Editing an antibody against a Campylobacter YlxR protein

The target is a YlxR domain-containing protein from Campylobacter, or possibly one domain of it: MQIRSCVVCKNKFEQKKLLRFRIKNYKINKEDLTGRSFYICSDCIKKEEKILKKAVSRFVRISSLDELKGD

The starting antibody Fv, with heavy and light chains each numbered sequentially: VH: EVQLVQSGAEVKKPGASVKVSCKASGYNFTHYEFHWVRQAPGQGLEWIGGIIPYKDETFYRRKFQGRVTMTADTSTSTVYMELSSLRSEDTAVYYCARNKRVDTKPLAYWGQGTLVTVSS VL: DVQVTQSPSSLSASVGDRVTITCRSSQSLLDSDGKNLLSWYLHKPGKAPQLLIYEASKRASGVPDRFSGSGSGTDFTLTISSLQPEDFATYYCQQSLSNPYTFGQGTKVEIK

The predicted pose of the binder on its target:
């Protein structure tokens, strides 16, 4: 059982219960399953855009929440 | 582009079971909700239930509780719906659908449908 | 269970007509964030349903602006400002406030 922290609330969860995002060149890697990851819990993914953008900014640069929540 | 590809048509006898598959393309398969909706001949759309793989969560319309099981296989990006104790009124086209965005309910992507015919 | 009822059950219209379809919910569809959890779908025989409108008034990607949604709480409307040949179909509303996520009975829009 792997445990990871949510980058928004800093609480710990089982990795398989988290939304996982892989990093490639300061972007979310949507091409393959490689690279370092950050995680967001199911409660925090519901937070407003400003909070989510700030929380992920040390890992990736995103212009809209569609990069996190859509395809 | 997100695509949902369903298994082929099935013909079953009353009392049997059917398992329909729905293979999803796209990124983050486990993040999304997958719902099943059917349409019997001459009828409207009927919501059956859904599954959220990363939450390990299923939710069914009460009418189908006890007869329906929804599962997901993360390694193949495939969701399944199994309906047991089939009756003639279960004859319908069964659709899988995926939500538009993580943690929302609108169903933006739909499979092509699977005809299930239950006949004696 | 939350029930949604459409009106009319069917209608006949010509290309270019304005078409209005209503959906009434047995209880308010406002969520805790103030969003109306009501969607509209288009369905043609032999094809998969297509999302048109979500959150009562937001158009889905690729949906022409002749489609608009309005309403709040329990009363909702889908309007097609100028009906096109490809718009002859059956339309469904769906509430997504609570399980079961029920569809309306459908409104068939037929060529006059």
């Amino acid at each position: 059982m792997q445990i990871r922290s949510c980058v928004v609330c800093k609480n710990k969860f089982e990795q398989k219960k988290l939304l996982r995002f892989r990093i490639k060149n300061y972007k979310i890697n949507k091409e393959d399953l490689t690279g370092r990851s950050f995680y967001i819990c199911s409660d925090c993914i519901k937070k407003e855009e400003k909070i989510l953008k700030k929380a992920v900014s040390r890992f990736v640069r995103i212009s809209s929440l569609d990069e996190l929540k859509g395809d | 582009e997100v695509q949902l590809v369903q298994s082929g048509a099935e013909v079953k006898k009353p009392g049997a079971s059917v398992k329909v598959s729905c293979k999803a393309s796209g990124y983050n398969f486990t993040h999304y909700e997958f719902h099943w909706v059917r349409q019997a001949p001459g009828q409207g759309l009927e919501w059956i239930g859904g599954i959220i793989p990363y939450k390990d969560e299923t939710f069914y319309r009460r009418k189908f509780q006890g007869r329906v099981t929804m599962t997901a296989d993360t390694s193949t990006s495939t969701v399944y719906m199994e309906l047991s104790s089939l009756r003639s009124e279960d004859t319908a086209v069964y659709y899988c659908a995926r939500n538009k965005r993580v943690d929302t309910k609108p169903l933006a992507y739909w499979g092509q449908g699977t005809l299930v015919t239950v006949s004696s | 269970d939350v029930q949604v009822t459409q009106s009319p059950s069917s209608l006949s219209a010509s290309v270019g007509d304005r078409v209005t379809i209503t959906c009434r919910s047995s209880q308010s569809l406002l969520d805790s964030d103030g969003k109306n959890l009501l969607s509209w779908y288009l369905h043609k025989p032999g094809k998969a349903p297509q999302l048109l409108i979500y959150e009562a008034s937001k158009r889905a990607s690729g949906v022409p602006d002749r489609f608009s949604g309005s309403g709040s709480g329990t009363d909702f409307t889908l309007t097609i400002s100028s009906l096109q040949p490809e718009d002859f179909a059956t339309y469904y509303c769906q509430q997504s406030l609570s399980n079961p996520y029920t569809f309306g009975q459908g409104t068939k829009v037929e060529i006059k």

All structures here are generated by a model, and the effects on binding are predicted from them, not measured.

The first trial makes three heavy chain edits: arginine in place of His31, histidine in place of Arg101 and threonine in place of Asp103. The variant is predicted to fall far short of the starting design, which stays the template, meaning the best design so far.

In the template, heavy His31 lies against target Leu19, Arg20 and Phe21 and hydrogen bonds to the Arg20 backbone. Heavy Arg101 forms a salt bridge with target Asp66, and heavy Asp103 touches target Ile45 and Lys46. The variant cannot be placed reliably on the target, and no single edit can be blamed.

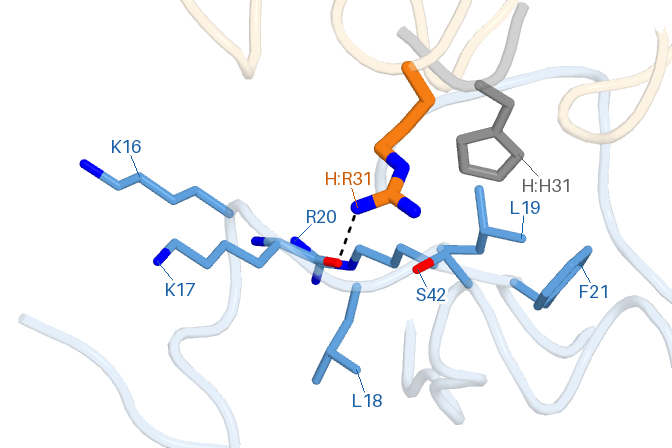
Arginine (orange) in place of heavy His31 (gray), with target residues including Leu19, Arg20 and Phe21 in blue. In every panel, a dashed line is a polar contact in that particular model; the text counts only contacts that most of the models share.

Leucine in place of heavy Arg98 seems to hurt predicted binding badly. The arginine, in CDR-H3, forms a salt bridge with target Asp71. Leucine is shorter and uncharged, so losing that pairing is the likely cause, though the variant's own contacts are uncertain.

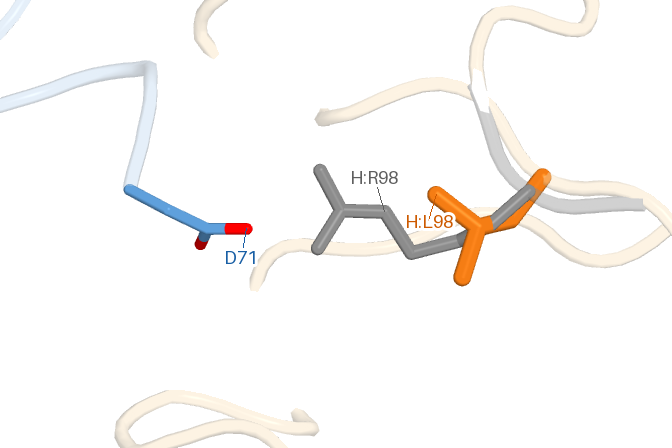
Leucine in place of heavy Arg98, overlaid on the template's pose beside target Asp71.

Carrying threonine in place of heavy Asn28, leucine in place of heavy Pro53 and phenylalanine in place of heavy Arg101, the binder improves in predicted binding. All three edits join the template.

Heavy Asn28 only grazes target Arg20 and Phe21, whereas threonine hydrogen bonds to target Asp71. Heavy Leu53 brushes target Lys16, where proline has no lasting contact. Heavy Phe101 gives up the salt bridge to target Asp66, but rests on target Lys69 and Gly70 without putting a positive charge beside the lysine. Heavy Tyr27 also gains contact with target Glu31 and Asp32. Any of these changes could contribute.

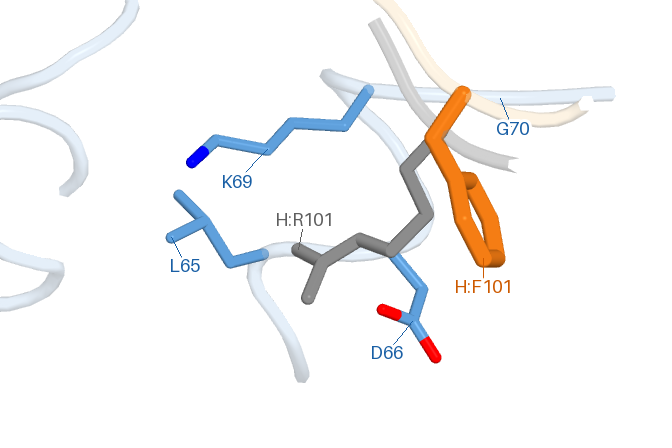
Phenylalanine in place of heavy Arg101, with target Asp66, Lys69 and Gly70.

Between the template and a variant with glutamate in place of heavy Asp56, the better predicted binder is the template. The aspartate, in CDR-H2, touches target Lys16 and Lys17 and forms a salt bridge with Lys16. Glutamate keeps only the packing against Lys16, although heavy Val2 gains contact with target Asp71. The charge is unchanged, so the extra carbon probably moves it out of position.

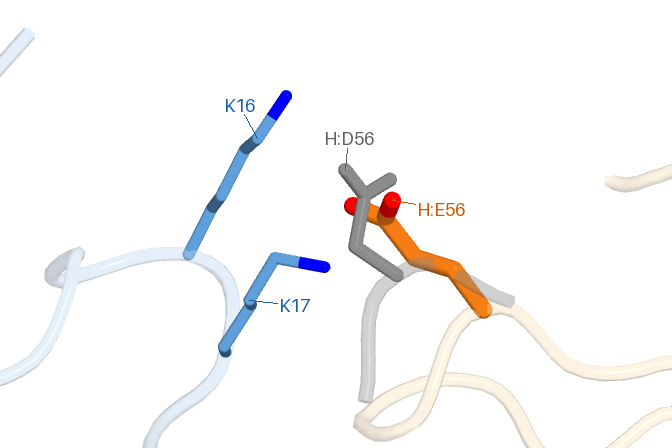
Glutamate in place of heavy Asp56, with target Lys16 and Lys17.

The next trial combines histidine in place of heavy Tyr32, arginine in place of heavy Tyr54 and leucine in place of heavy Phe101. Against the target, this variant is computed to perform far worse than the template.

Heavy Tyr32 ordinarily sits on target Gly70 and Asp71, hydrogen bonding to the latter. Heavy Tyr54 covers target Leu19 and Ser42, and heavy Phe101 meets target Lys69 and Gly70. Replacing a large ring in every heavy chain CDR may strip away too much packing, but there is no dependable structure to confirm it.

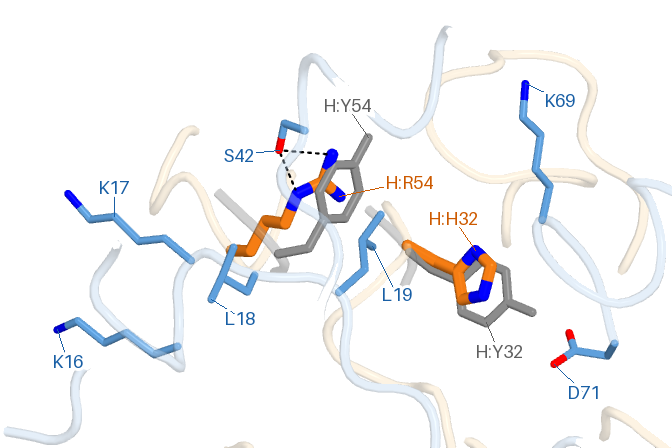
Arginine in place of heavy Tyr54 and histidine in place of heavy Tyr32, with target Leu19, Ser42 and Asp71.

It seems that arginine in place of heavy His31, this time alone, is strongly unfavorable to modelled binding. The histidine, in CDR-H1, fits against target Leu19 and Phe21 while bonding to the Arg20 backbone. The variant has no well-defined placement. A long, charged side chain plausibly suits this partly hydrophobic spot less well than a compact ring.

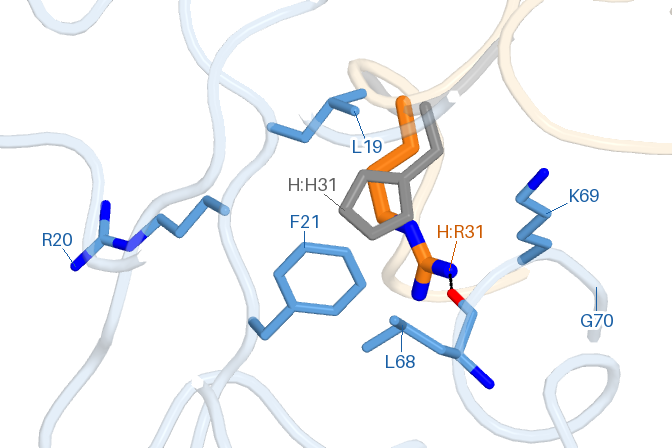
Arginine in place of heavy His31, with target Leu19, Arg20 and Phe21.

With serine in place of heavy Lys55, the binder is predicted to underperform the template by a wide margin. The lysine touches target Ser42 but also sits near target Lys46, so removing its charge might have looked helpful. Instead, the model no longer settles on a bound arrangement. The contacts do not explain so large a loss.

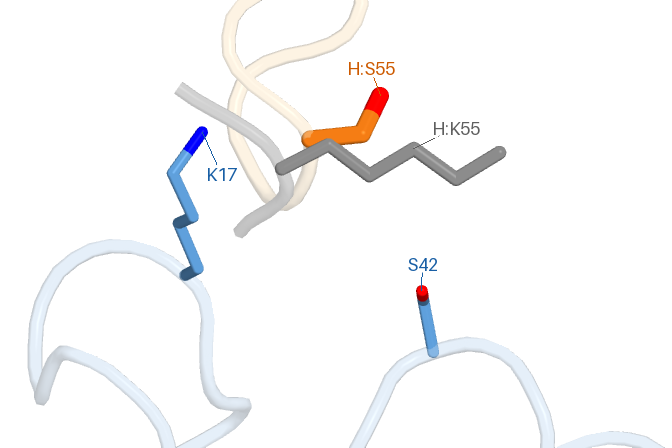
Serine in place of heavy Lys55, with target Lys17 and Ser42.

Serine in place of heavy Leu53, phenylalanine in place of heavy Tyr54 and asparagine in place of heavy Arg98 together seem to hurt computed binding severely. The new contacts cannot be read with confidence. The edits shrink a side chain near target Lys16, take the hydroxyl off the ring on target Leu19 and Ser42, and remove the charge paired with target Asp71. The earlier leucine at heavy position 98 suggests that the last change could suffice, but it is not isolated here.

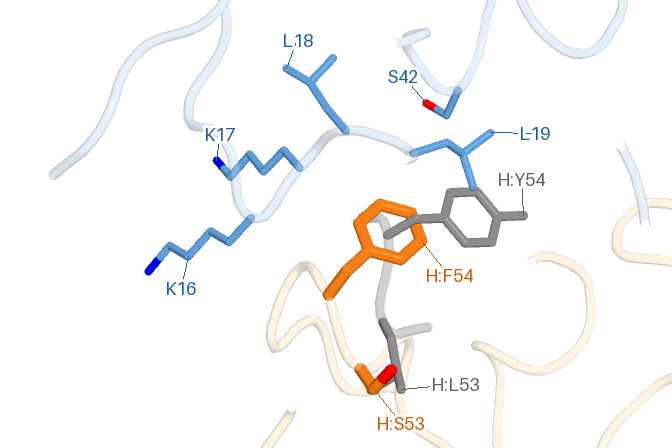
Phenylalanine in place of heavy Tyr54 and serine in place of heavy Leu53, overlaid on the template's pose with target Lys16, Leu19 and Ser42.

Carrying histidine in place of heavy Tyr27, valine in place of heavy Thr30 and glutamine in place of heavy His31, the binder is greatly impaired in predicted binding. Heavy Tyr27 normally lies along the target loop from Lys30 to Leu33, while heavy Thr30 only skims target Leu19. Losing the histidine's fit against target Leu19 and Phe21 is a reasonable suspect, but with three CDR-H1 edits and no trustworthy structure, the cause stays open.

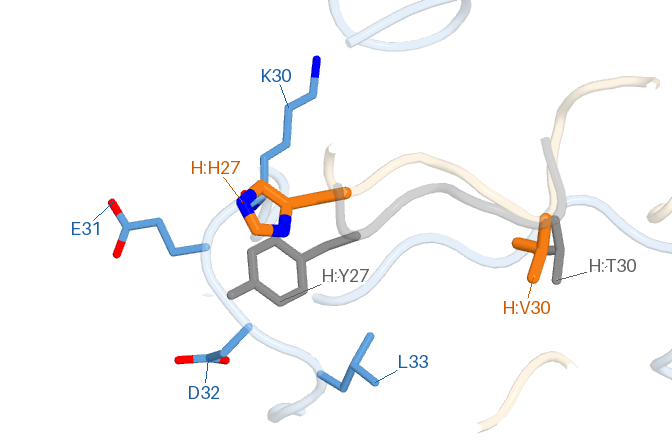
Histidine in place of heavy Tyr27 and valine in place of heavy Thr30, overlaid on the template's pose with target Lys30 to Leu33.

Another trial puts asparagine back in place of heavy Thr28, arginine in place of heavy His31 and asparagine in place of light Lys35. Of the two designs, the template is by far the better predicted binder.

Heavy Thr28 supplies a hydrogen bond to target Asp71, while light Lys35 has no consistent contact. The variant's position on the target is unresolved. Arginine at heavy position 31 causes a large loss alone, so this says little about the other two edits.

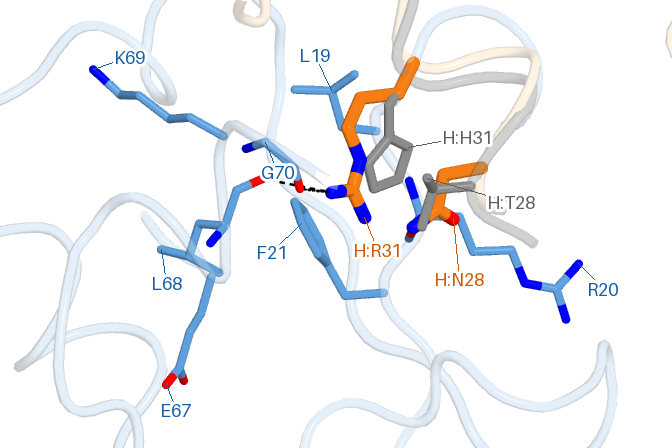
Arginine in place of heavy His31 and asparagine in place of heavy Thr28, with target Leu19, Arg20, Phe21 and Gly70.

A variant with threonine in place of heavy Tyr27 is expected to perform better against the target, and it becomes the template. Tyrosine spans target Lys30 to Leu33 and hydrogen bonds to the Glu31 backbone. Threonine bonds to the target's Lys30 backbone instead, still touching Lys30, Asp32 and Leu33. A compact side chain may let this loop sit more comfortably against the antibody while still offering it a hydroxyl.

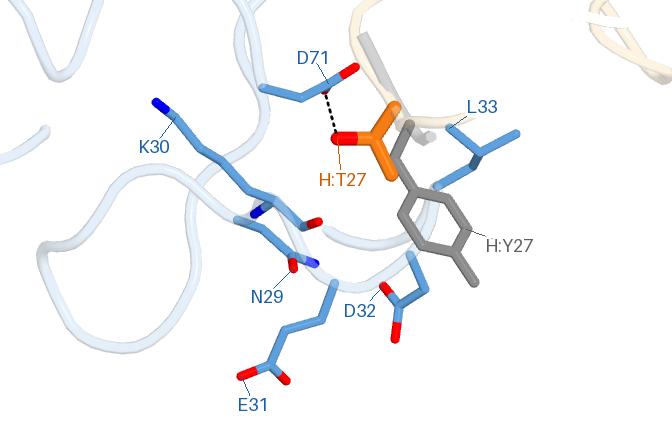
Threonine in place of heavy Tyr27, with target Asn29 to Leu33 and Asp71.

Glutamine in place of heavy Leu53 appears unfavorable to predicted binding. Leucine makes only glancing contact with target Lys16, and glutamine makes none that persists. Elsewhere, heavy Tyr32 gains a hydrogen bond to the target's Lys69 backbone, but heavy Thr27 loses its hold on target Lys30 and Asp32. The cost may therefore be indirect, arising from a shift in how the antibody sits.

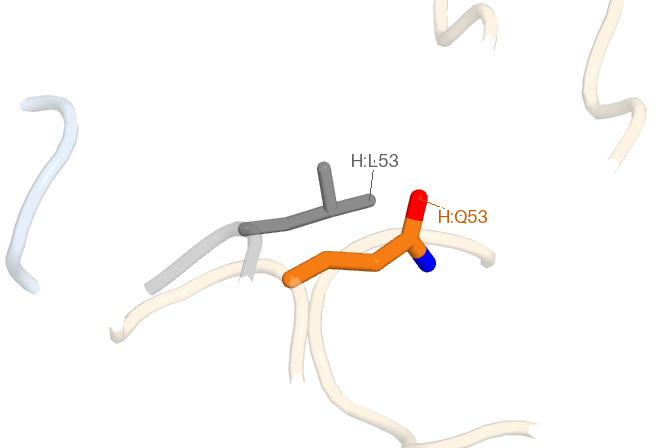
Glutamine in place of heavy Leu53, with no target residue near enough to draw.

With phenylalanine in place of heavy Tyr32, the binder is predicted to outperform the template, and the edit is kept. In the outgoing template, tyrosine touches target Gly70 and hydrogen bonds to its backbone. Phenylalanine lacks the hydroxyl and loses that bond, but lies against both target Gly70 and Asp71. How the ring packs seems to matter more here than the polar contact.

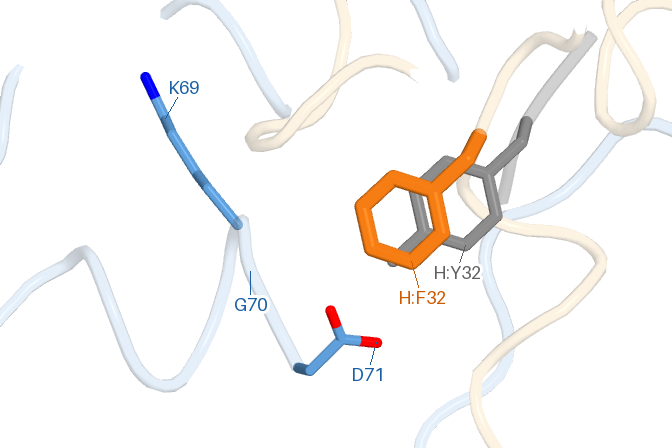
Phenylalanine in place of heavy Tyr32, with target Lys69, Gly70 and Asp71.

Tryptophan in place of heavy Arg98 seems to do great harm to modelled binding. Tryptophan offers bulk and a hydrogen bond donor, but it cannot replace the salt bridge to target Asp71, and no convincing complex emerges. Every neutral replacement tried here belongs to a far poorer variant, which points to the charge as the important feature.

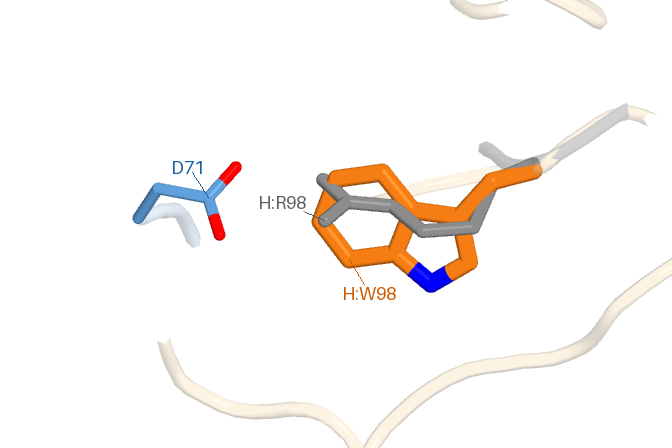
Tryptophan in place of heavy Arg98, overlaid on the template's pose beside target Asp71.

Carrying histidine in place of heavy Phe32, the binder is predicted to be much weaker than the template. Histidine trades the packing on target Gly70 and Asp71 for a hydrogen bond to Asp71. Heavy Thr27 also bonds to that aspartate and lets go of target Lys30 and Asp32. As with tyrosine, a hydrogen bond at this position apparently counts for less than a well-seated nonpolar ring.

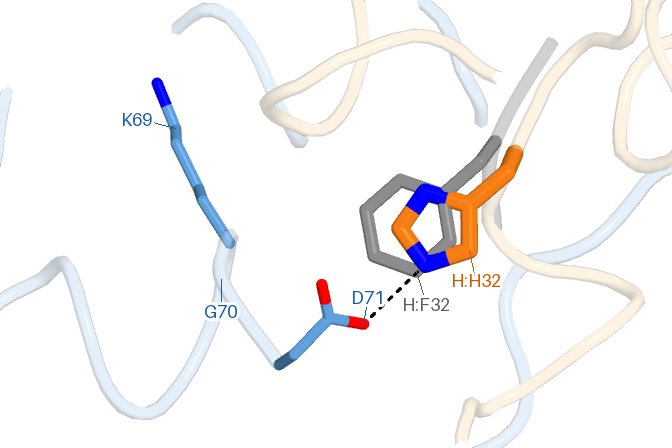
Histidine in place of heavy Phe32, with target Lys69, Gly70 and Asp71.

Between the template and a variant with arginine in place of heavy Thr27, the computed advantage lies with the template. Arginine keeps the backbone hydrogen bond and packing at target Lys30, but loses threonine's contacts with target Glu31, Asp32 and Leu33. Heavy Val2 also parts from target Asp71. No salt bridge forms despite the acidic residues in the loop, perhaps because arginine is too long to nestle there.

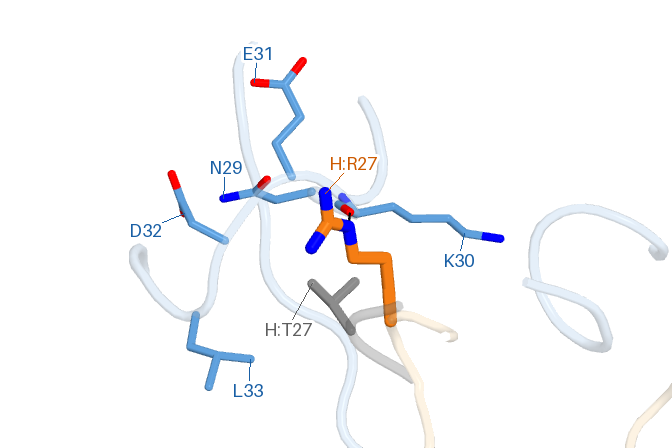
Arginine in place of heavy Thr27, with target Asn29 to Leu33.

A variant with tryptophan in place of both heavy Phe32 and heavy Tyr54, plus proline in place of heavy Asp103, is predicted to perform far worse than the template. Larger rings may crowd target Gly70 and Asp71 at one site and target Leu19 and Ser42 at the other. Proline removes the aspartate's salt bridge to target Lys46 and could reshape CDR-H3. These remain guesses, since the edits come together and the bound geometry is uncertain.

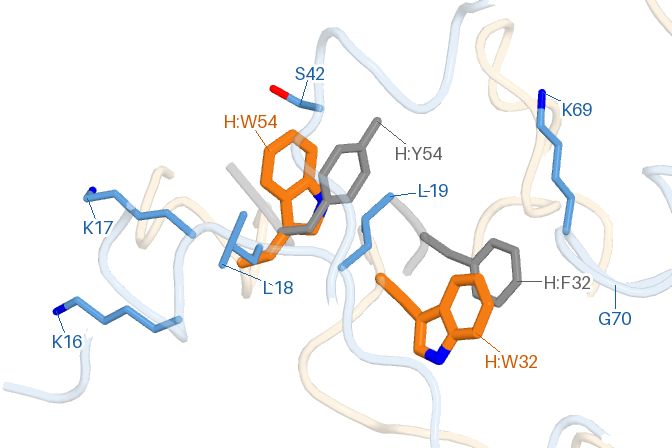
Tryptophans in place of heavy Tyr54 and Phe32, with target Leu19, Ser42, Lys69 and Gly70.

It seems that tryptophan in place of heavy Thr27 is unfavorable to predicted binding. Like threonine, it touches target Lys30 through Leu33 and hydrogen bonds to the Lys30 backbone, and it even adds a bond to the Glu31 backbone. The contacts do not account for the loss, although it fits a preference for a small residue here.

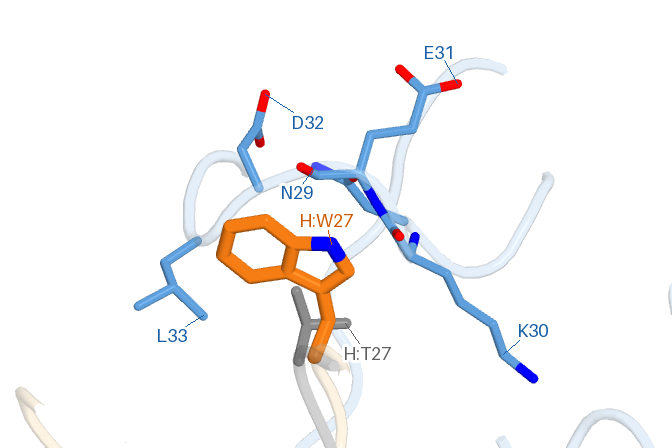
Tryptophan in place of heavy Thr27, with target Asn29 to Leu33.

The best design overall carries five heavy chain edits: threonine in place of Tyr27, threonine in place of Asn28, phenylalanine in place of Tyr32, leucine in place of Pro53 and phenylalanine in place of Arg101. It is predicted to bind far better than the starting design, and its interface is modelled with confidence.

Its sequence is: VH: EVQLVQSGAEVKKPGASVKVSCKASGTTFTHFEFHWVRQAPGQGLEWIGGIILYKDETFYRRKFQGRVTMTADTSTSTVYMELSSLRSEDTAVYYCARNKFVDTKPLAYWGQGTLVTVSS VL: DVQVTQSPSSLSASVGDRVTITCRSSQSLLDSDGKNLLSWYLHKPGKAPQLLIYEASKRASGVPDRFSGSGSGTDFTLTISSLQPEDFATYYCQQSLSNPYTFGQGTKVEIK

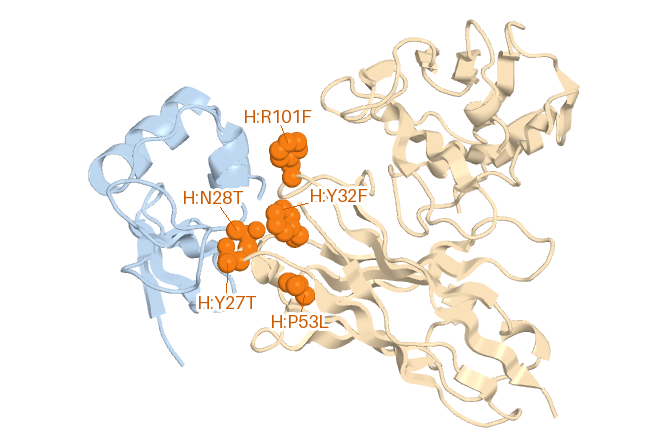
The whole final complex, with the target pale blue, the binder pale orange and side chains that differ from the start as orange spheres.

For this target, the predictions favor an interface carried by the heavy chain, much of it gathered around target Lys69, Gly70 and Asp71. That stretch is best served by a positive charge at heavy position 98 and a nonpolar phenyl ring at heavy position 32. Heavy Thr28 adds a hydrogen bond and heavy Phe101 adds packing, though their benefit is seen only together with heavy Leu53. Heavy Val102, never edited, pairs backbone to backbone with target Lys69.

Elsewhere, the predictions favor a small hydrogen bonding residue at heavy position 27 for the target loop from Lys30 to Leu33, and histidine at heavy position 31 for target Leu19, Arg20 and Phe21. In CDR-H2 they prefer leucine to glutamine at 53, lysine to serine at 55 and aspartate to glutamate at 56. Heavy Tyr54, on target Leu19 and Ser42, and heavy Asp103, paired with target Lys46, look worth keeping, though neither is tested alone.

The edits to avoid, by these predictions, are neutral residues at heavy position 98, arginine at 31, histidine at 32 and long or bulky side chains at 27. An added hydrogen bond is no guarantee of progress, since at heavy positions 27 and 32 the fit of the side chain appears to matter more.